# Design review: a nanobody against a uracil-DNA glycosylase family protein

The target is a uracil-DNA glycosylase family protein from Alphaproteobacteria.

Target sequence: EQERALIKPPLTVALGATAARSLTGKTVTISRAREAPLTLADGSECWVTVHPSFLLRIPEEDRKAAERARFVEDLRRIKARAEELTS

Starting nanobody, numbered sequentially along the chain: QVQLVESGGGLVQAGGSLRLSCAASRRLSSFYDIAWFRQAPGKEREFVAKIRWSDGTTTYGDSVKGRFTISRDKGKNTVYLQMDSLKPEDTAVYYCAATLYRVVGVDGDVYNYWGQGTQVTVSS

Computed backbone of the complex, before any changes:
Amino acid sequence: EQERALIKPPLTVALGATAARSLTGKTVTISRAREAPLTLADGSECWVTVHPSFLLRIPEEDRKAAERARFVEDLRRIKARAEELTS
Amino acid sequence: QVQLVESGGGLVQAGGSLRLSCAASRRLSSFYDIAWFRQAPGKEREFVAKIRWSDGTTTYGDSVKGRFTISRDKGKNTVYLQMDSLKPEDTAVYYCAATLYRVVGVDGDVYNYWGQGTQVTVSS
């Protein structure tokens, strides 16, 4: 049976602090929140990372590259977790 | 290996209609959201529409709202994009993409799987 309000995703990805706050109801520090998933009210995992538009605005090339690499690794870990949860 | 395949692209006059299809090498029910993105030459990729496979909930980009309709056919394991009242500005390569998870803060970078794209050209 499908009931819209009762169907939950295996996990949720929040892009940026505003998205994370919207999902959790709490102020979220991205650098800390991206270390480990948060738990939403329904018990499911919420994984937080930066919004990609933030990466485009980093002026220092070394920092931009490091942050992009971190973002790619975040996505790799999130995909792996999602595959685990849906298998 | 997951493959998404778009079809239905082509050339159409302004004001016309076109329907795109997205099929997959596995059941679409294994994904959370299926979406259409588009990219015109020299422009960044733009979100068009997404549909949650399980309950049919849809979201549209502002530039297509009211003109495009995303839908699914569970029996045919297919997602469609009905494009009406087409404008030259809709000219782009249209991509089907899918996620395994819910995303808040829509951005194509987080979509896990992508098709090769289908060209839509709207002539004036």
């Amino acid at each position: 049976e499908q009931e819209r309000a009762l169907i939950k995703p295996p996990l949720t990805v929040a892009l940026g602090a505003t998205a994370a706050r919207s999902l959790t109801g709490k102020t979220v520090t991205i650098s800390r929140a991206r270390e480990a998933p948060l738990t939403l009210a329904d018990g499911s995992e919420c994984w937080v990372t930066v919004h990609p538009s933030f990466l485009l605005r980093i002026p220092e090339e070394d920092r931009k590259a490091a942050e992009r690499a971190r973002f790619v690794e975040d996505l790799r870990r999130i995909k792996a977790r999602a595959e685990e949860l849906t298998s | 290996q997951v493959q998404l395949v778009e079809s239905g692209g082509g050339l159409v006059q302004a004001g016309g209609s076109l329907r795109l299809s997205c099929a997959a090498s596995r059941r679409l029910s294994s994904f959370y959201d299926i979406a259409w993105f588009r990219q015109a030459p020299g422009k960044e990729r733009e979100f068009v529409a997404k549909i949650r496979w399980s309950d049919g909930t849809t979201t549209y980009g502002d530039s297509v709202k009211g003109r495009f309709t995303i839908s699914r056919d569970k029996g045919k394991n297919t997602v469609y994009l009905q494009m009406d009242s087409l404008k030259p500005e809709d000219t782009a390569v249209y991509y089907c993409a899918a996620t395994l998870y819910r995303v808040v803060g829509v951005d194509g970078d987080v979509y896990n799987y992508w098709g090769q794209g289908t060209q839509v050209t709207v002539s004036s």

All structures and outcomes here are computed predictions, and real binding may differ.

Variant 1. With Y101P and D109Y, both in CDR3, predicted association with the target deteriorates sharply. In the starting design, binder Tyr101 rests against target Leu11, Val13, Ile78 and Ala82, and binder Asp109 against target Phe71. The variant cannot be placed reliably. Proline may fill that hydrophobic patch poorly and distort the neighbouring backbone, though neither substitution is tested alone.

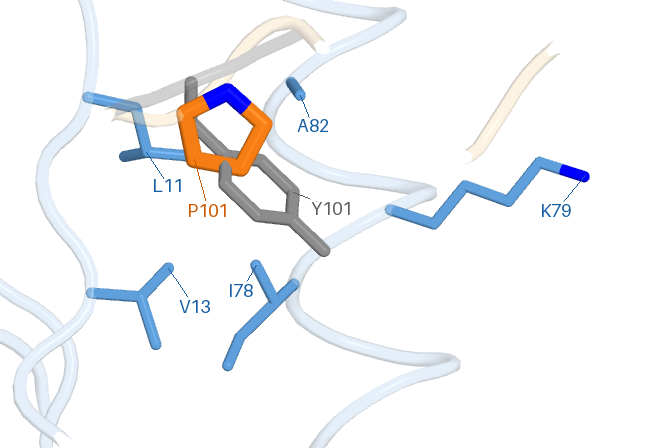
Y101P beside target Leu11, Val13, Ile78 and Ala82, with the old side chain gray, the new one orange and target residues blue. In every panel, a dashed line is a polar contact in that particular model; the text follows the consensus of the predictions, so the two can differ.

Variant 2. The D109G and N112L variant is predicted to perform on par with the starting design, which stays the working design. Gly109 gives up target Phe71, while Leu112 lies against target Lys79 as asparagine did. Binder Gly105 and Val106 gain contact with target His51, and contacts with target Ile7 and Pro52 disappear. These gains and losses may cancel.

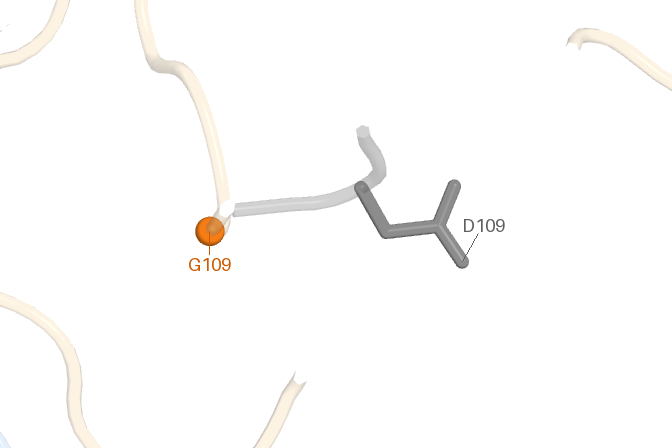
D109G, with the old binder laid onto the new pose and no target residue close enough to draw.

Variant 3. S30L, G105D and V110I make for a worse predicted binder and are dropped. Previously, Ser30 in CDR1 had no stable contact, Gly105 grazed target Leu15, and Val110 met target Leu15 and Leu75. No dependable pose emerges. A charge beside that leucine could be costly, but the cause is unresolved.

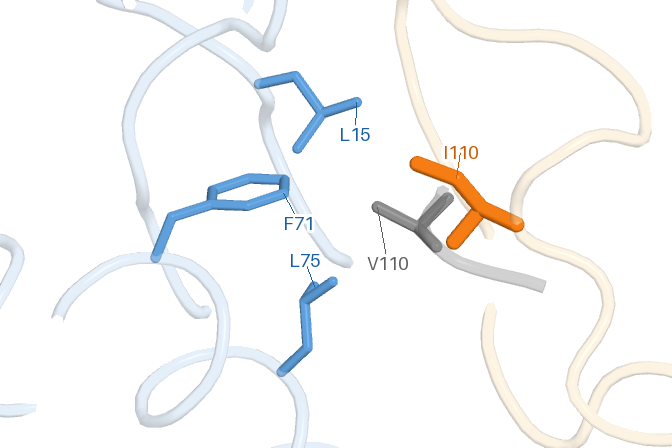
V110I near target Leu15, Phe71 and Leu75.

Variant 4. Introducing D33E and Y101L tightens predicted binding, and this becomes the working design. Binder position 33 has no lasting contact either way. Leu101 keeps the tyrosine's partners, target Leu11, Val13, Ile78 and Ala82, and a smaller aliphatic side chain may fit them more comfortably. Binder Tyr32 and Arg102 move from target Pro9 to Pro10, Leu100 gains target Thr86, and Val110 loses target Leu15. The credit belongs to the pair.

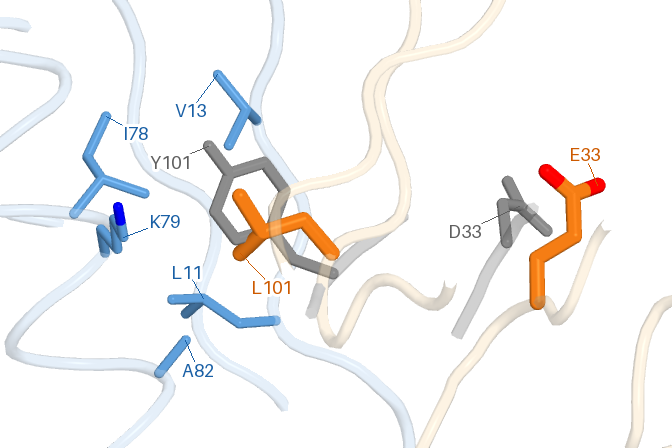
Y101L and D33E, with target Leu11, Val13, Ile78 and Ala82.

Variant 5. For L100P with G105S, expected affinity declines steeply from the working design. Leu100 lay along a target helix at Ala82, Glu83 and Thr86, and proline holds none of these contacts. Ser105 leans on target Leu15 in place of glycine's backbone hydrogen bond to target His51. The pose shifts and binder Leu101 leaves target Val13 and Ile78, suggesting that the disruption spreads to the hydrophobic patch.

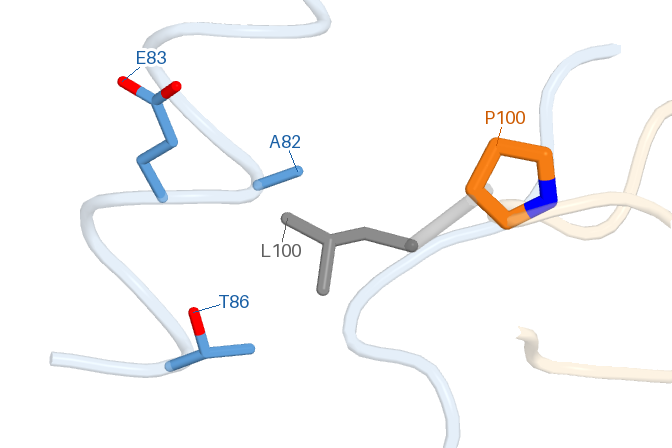
L100P beside target Ala82, Glu83 and Thr86.

Variant 6. Against the working design, L101M, V104E and Y113N likely lose heavily on binding. The model finds no trustworthy pose. Besides replacing Leu101, the variant removes Tyr113's hydrogen bond to target Glu83 and alters Val104, whose backbone bonds to target Val13 and Leu15 while its side chain meets target Ala19 and Leu23. Burying glutamate there is probably expensive, although any of the substitutions could contribute.

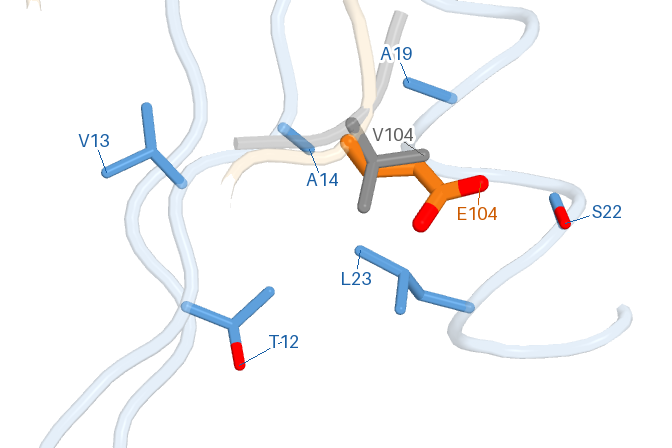
V104E near target Val13, Ala19, Ser22 and Leu23.

Variant 7. With V106P and D109Y, predicted association improves, and both are carried forward. Val106 touched target Leu15, His51 and Pro52. Proline concentrates on His51, with packing and a backbone hydrogen bond, perhaps by holding the loop in a suitable turn. Position 109 has no stable contact before or after, and binder Leu100 loses target Thr86. Since D109Y is tolerated here, Y101P becomes the likelier problem in variant 1.

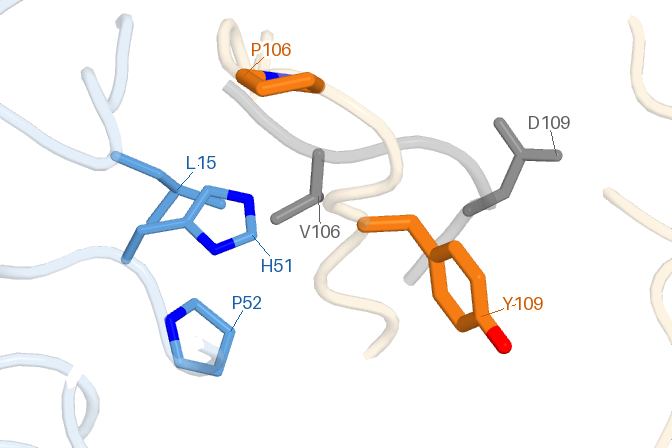
V106P and D109Y, with target Leu15, His51 and Pro52.

Variant 8. The L101F and R102Y variant performs far worse than the working design in the prediction. Phe101 retains target Leu11, Val13 and Ile78. Tyr102 keeps the backbone bonds to target Leu11 and Val13, but its side chain leaves target Pro10 and Thr12 for Arg4 and Pro9. Binder Tyr32 also moves from target Pro10 to Pro9. The added rings may fit poorly, or the lost positive charge may matter.

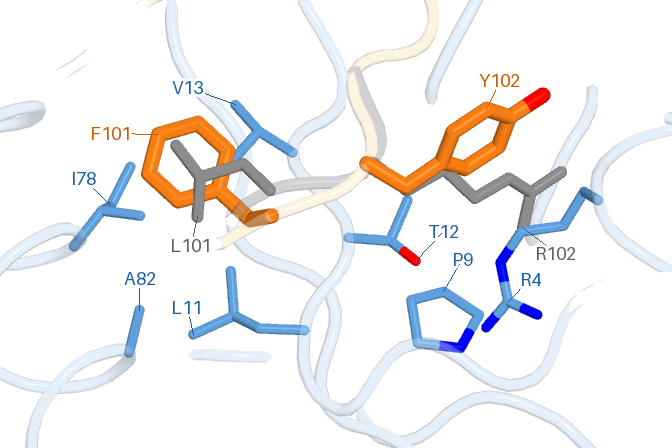
R102Y and L101F among target Arg4, Pro9, Leu11, Val13 and Ile78.

Variant 9. S29I and V104I make for a worse predicted binder. Position 29 in CDR1 forms no steady contact either way, and Ile104 keeps valine's backbone bonds and its contacts with target Ala19 and Leu23. Binder Arg26 loses a salt bridge that it makes to target Glu83 in the working design. The extra methyl group at 104 may crowd the site, but the contacts offer no clear explanation.

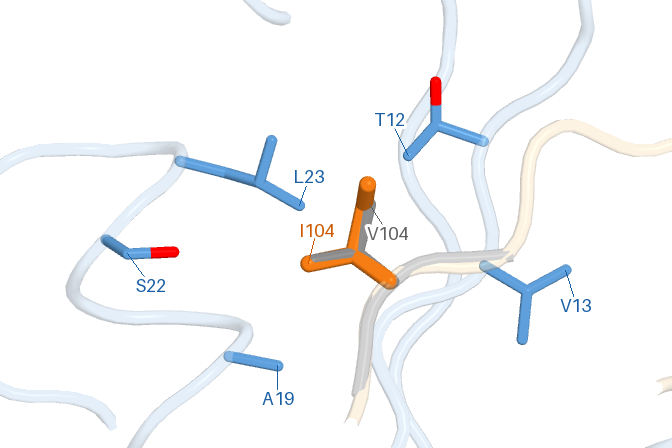
V104I near target Val13, Ala19, Ser22 and Leu23.

Variant 10. Introducing R26Q and V103T greatly loosens predicted binding, and no reliable pose remains. Glutamine lacks the charge for the salt bridge to target Glu83. Threonine resembles Val103 in shape but brings a hydroxyl to its hydrophobic contact with target Leu15. Either change could be responsible.

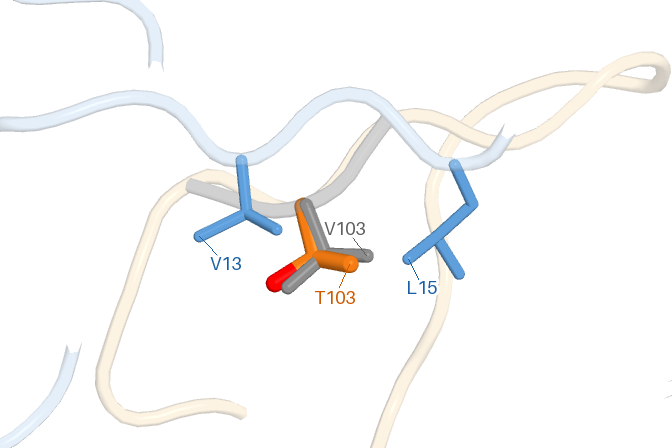
V103T beside target Val13 and Leu15.

Variant 11. For L100P with V104A, expected affinity falls far below the working design. Pro100 trades target Ala82 and Glu83 for Thr86. Ala104 preserves the backbone bonds and still touches target Leu23, but no longer reaches Ala19. Other binder contacts with target Leu75, Lys79 and Glu83 also go. The smaller side chains seem to leave the interface underfilled, and backbone pairing does not compensate.

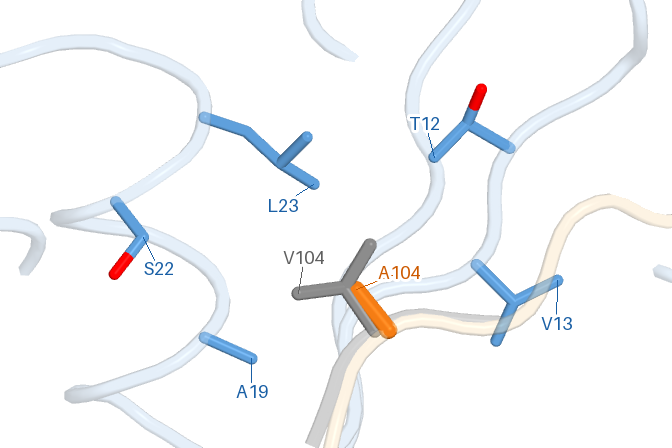
V104A near target Val13, Ala19, Ser22 and Leu23.

Variant 12. Against the working design, T57S, L101F and P106V likely lose on binding. Position 57 in CDR2 has no stable contact, and Phe101 keeps leucine's partners. Val106 spreads over target Leu15, His51 and Pro52 but lacks the backbone bond to His51. Binder Arg26 switches from target Glu83 to Thr86, and Val110 loses target Leu75. The result is consistent with a preference for Leu101 and Pro106, without separating them.

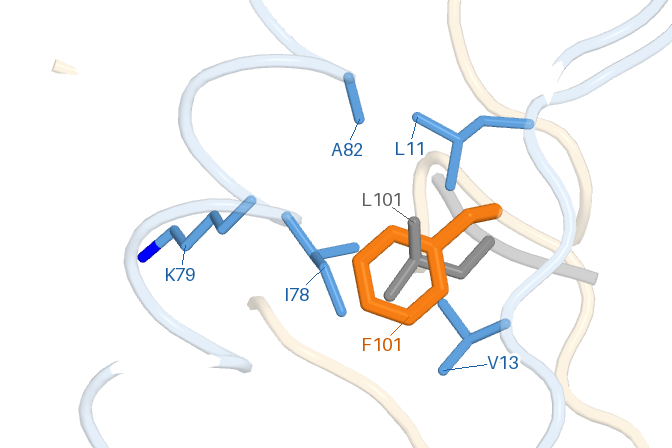
L101F beside target Leu11, Val13, Ile78 and Ala82.

Variant 13. With S30L, R102K and V110I, predicted association improves, giving a new working design. Leu30 only brushes target Thr86, as serine did. Lys102 keeps target Pro10 and the backbone bonds but releases Thr12, and Ile110 meets target Leu75 as valine did. Isoleucine may fill that space better, though the contacts do not explain the gain. The Arg26 salt bridge to target Glu83 disappears, so it seems dispensable. S30L and V110I also appeared in variant 3, which points to G105D as the trouble there.

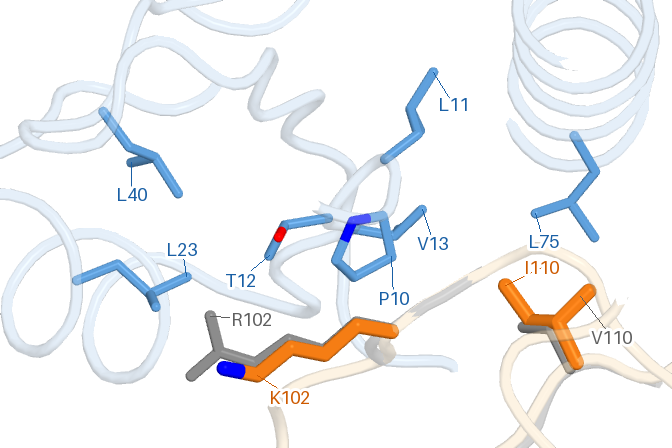
R102K and V110I, with target Pro10, Thr12, Val13 and Leu75.

Variant 14. The Y32D and Y113N variant is predicted to perform far worse than the working design and has no credible pose. Binder Tyr32 covered target Pro10, a natural partner for an aromatic ring, and Tyr113 hydrogen-bonded to target Glu83. Short polar replacements probably cannot reproduce either interaction.

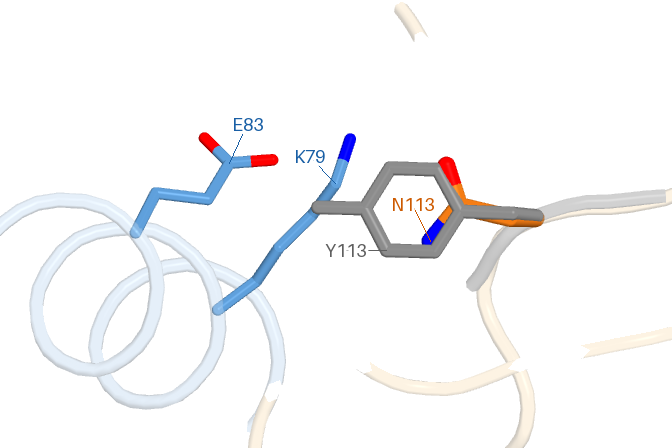
Y113N laid onto the earlier design's pose, near target Lys79 and Glu83.

Variant 15. L100P, K102R and G105D make for a much worse predicted binder. Pro100 touches target Ala82 and Thr86 but loses Glu83, while Arg102 keeps lysine's contacts. Asp105 presses against target Leu15 and His51 and hydrogen-bonds to the histidine, where glycine hardly touched. However, the pose shifts, binder Pro106 loses target His51, and Ile110 loses target Leu75. The new bond may come at the expense of the loop's fit.

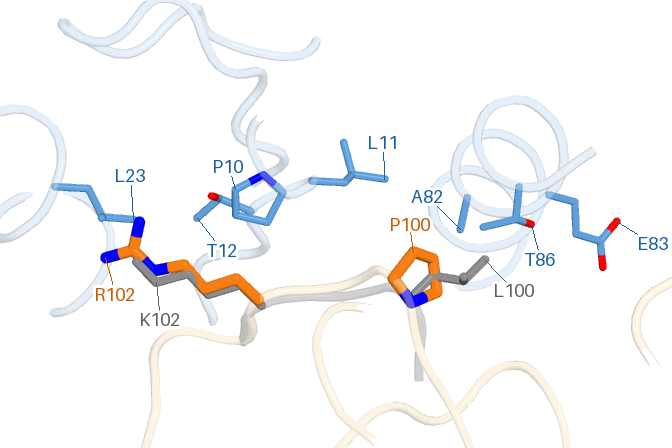
K102R and L100P, with target Pro10, Thr12, Ala82, Glu83 and Thr86.

Variant 16. Introducing L30I, G108I and Y113L loosens predicted binding considerably. Ile30 merely grazes target Leu6 instead of Thr86. Ile108 makes fuller contact with target Leu15 than glycine did, but Leu113 cannot hydrogen-bond to target Glu83. Binder Leu100 shifts toward target Leu11 and Leu85, Pro106 loses its bond to target His51, and Ile110 leaves target Leu75. The added hydrophobic contact apparently cannot repay these losses.

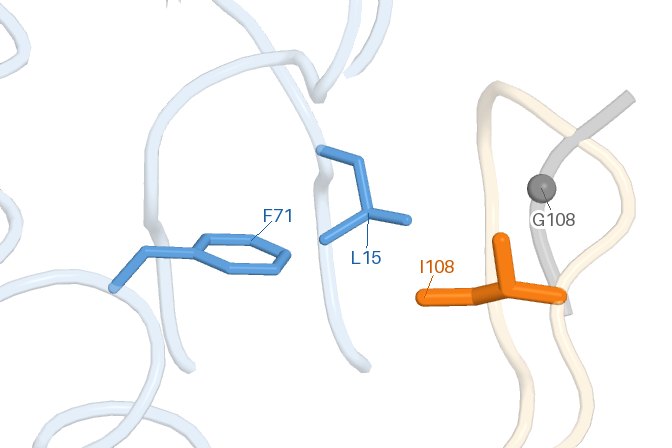
G108I beside target Leu15 and Phe71.

Variant 17. For I110V with Y113K, expected affinity drops steeply, and the complex cannot be modelled with confidence. Valine at 110 reached target Leu75 in earlier working designs, so suspicion falls on Lys113. It could in principle pair with target Glu83, but it lacks tyrosine's rigid ring and brings a positive charge near target Lys79.

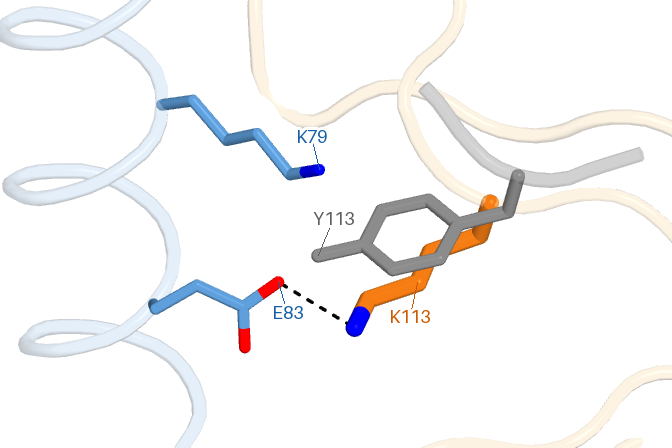
Y113K near target Lys79 and Glu83.

Variant 18. Against the working design, K102L and P106S likely lose by a wide margin. Leu102 retains target Pro10 and the backbone bonds, but Ser106 only skims target Leu15 and His51, without proline's hydrogen bond. Binder Leu100 leaves target Ala82 and Glu83 for Leu11 and Leu85, and Ile110 loses target Leu75. The substitutions seem to unsettle the loop well beyond their own positions.

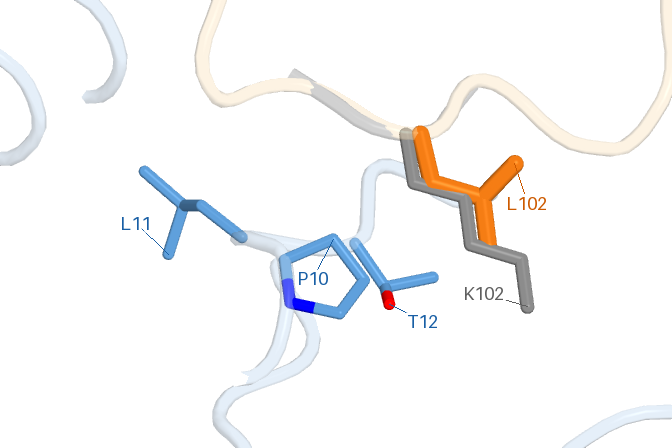
K102L beside target Pro10, Leu11 and Thr12.

Variant 19. With K102R and P106S, predicted association deteriorates, and the working design stands. Arg102 adds target Thr12 to lysine's contacts. Ser106 rests on target His51, while the backbone bond to that residue passes to binder Gly105, so the contacts alone do not explain the decline. This variant differs from the previous one only at 102, and its smaller loss suggests that a long, positive side chain suits the position better than leucine.

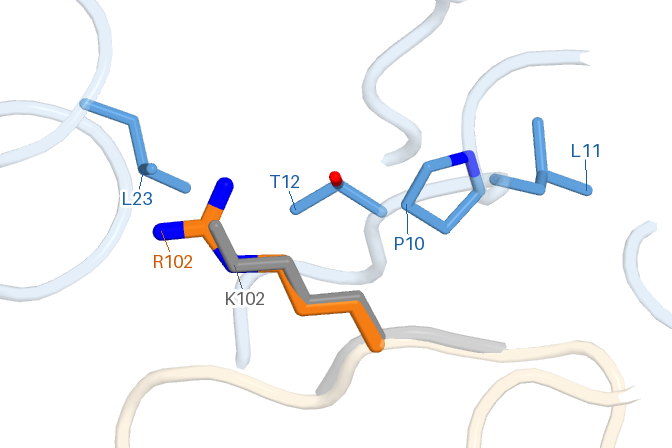
K102R beside target Pro10, Leu11 and Thr12.

The best design overall is variant 13, which carries S30L, D33E, Y101L, R102K, V106P, D109Y and V110I. It has a confidently modelled interface and is predicted to bind far better than the starting design.

Final sequence: QVQLVESGGGLVQAGGSLRLSCAASRRLSLFYEIAWFRQAPGKEREFVAKIRWSDGTTTYGDSVKGRFTISRDKGKNTVYLQMDSLKPEDTAVYYCAATLLKVVGPDGYIYNYWGQGTQVTVSS

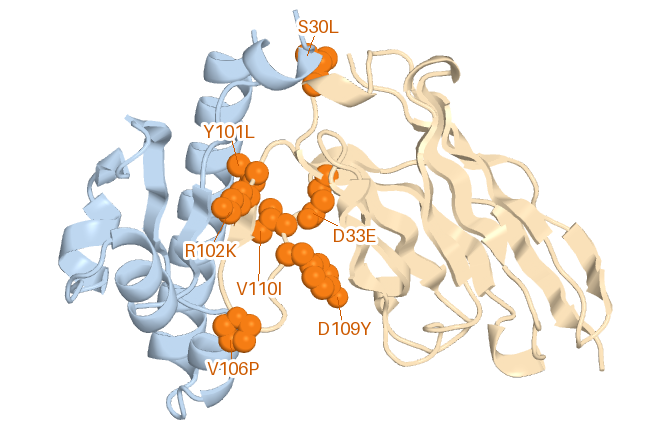
The whole final complex, with the target pale blue, the binder pale orange and side chains that differ from the start as orange spheres.

The predictions favor a CDR3 that pairs its backbone, at binder positions 102 and 104, with the target segment from Leu11 to Leu15 and surrounds that pairing with moderate-sized aliphatic side chains. Binder Leu100 meets target Ala82 and Glu83, and Leu101 fills the patch of target Leu11, Val13 and Ile78. Binder Val103 covers target Leu15, Val104 fits against target Ala19 and Leu23, and Ile110 reaches target Leu75.

Around this core, the favored binder has a positive residue at 102, lysine in the best design, with Tyr32 joining it at target Pro10. It keeps glycine at 105, proline at 106 against target His51, and tyrosine at 113 to hydrogen-bond with target Glu83. Position 112, beside target Lys79, appears to accept asparagine or leucine, and position 109 also seems permissive.

The predictions disfavor proline at binder positions 100 or 101, phenylalanine in place of Leu101, polar residues at 103 or 104, a larger or smaller side chain at 104, and replacement of Gly105 or Tyr113. Because substitutions were made in groups, these preferences are inferences, best supported where they recur, as at 100, 104, 105 and 113.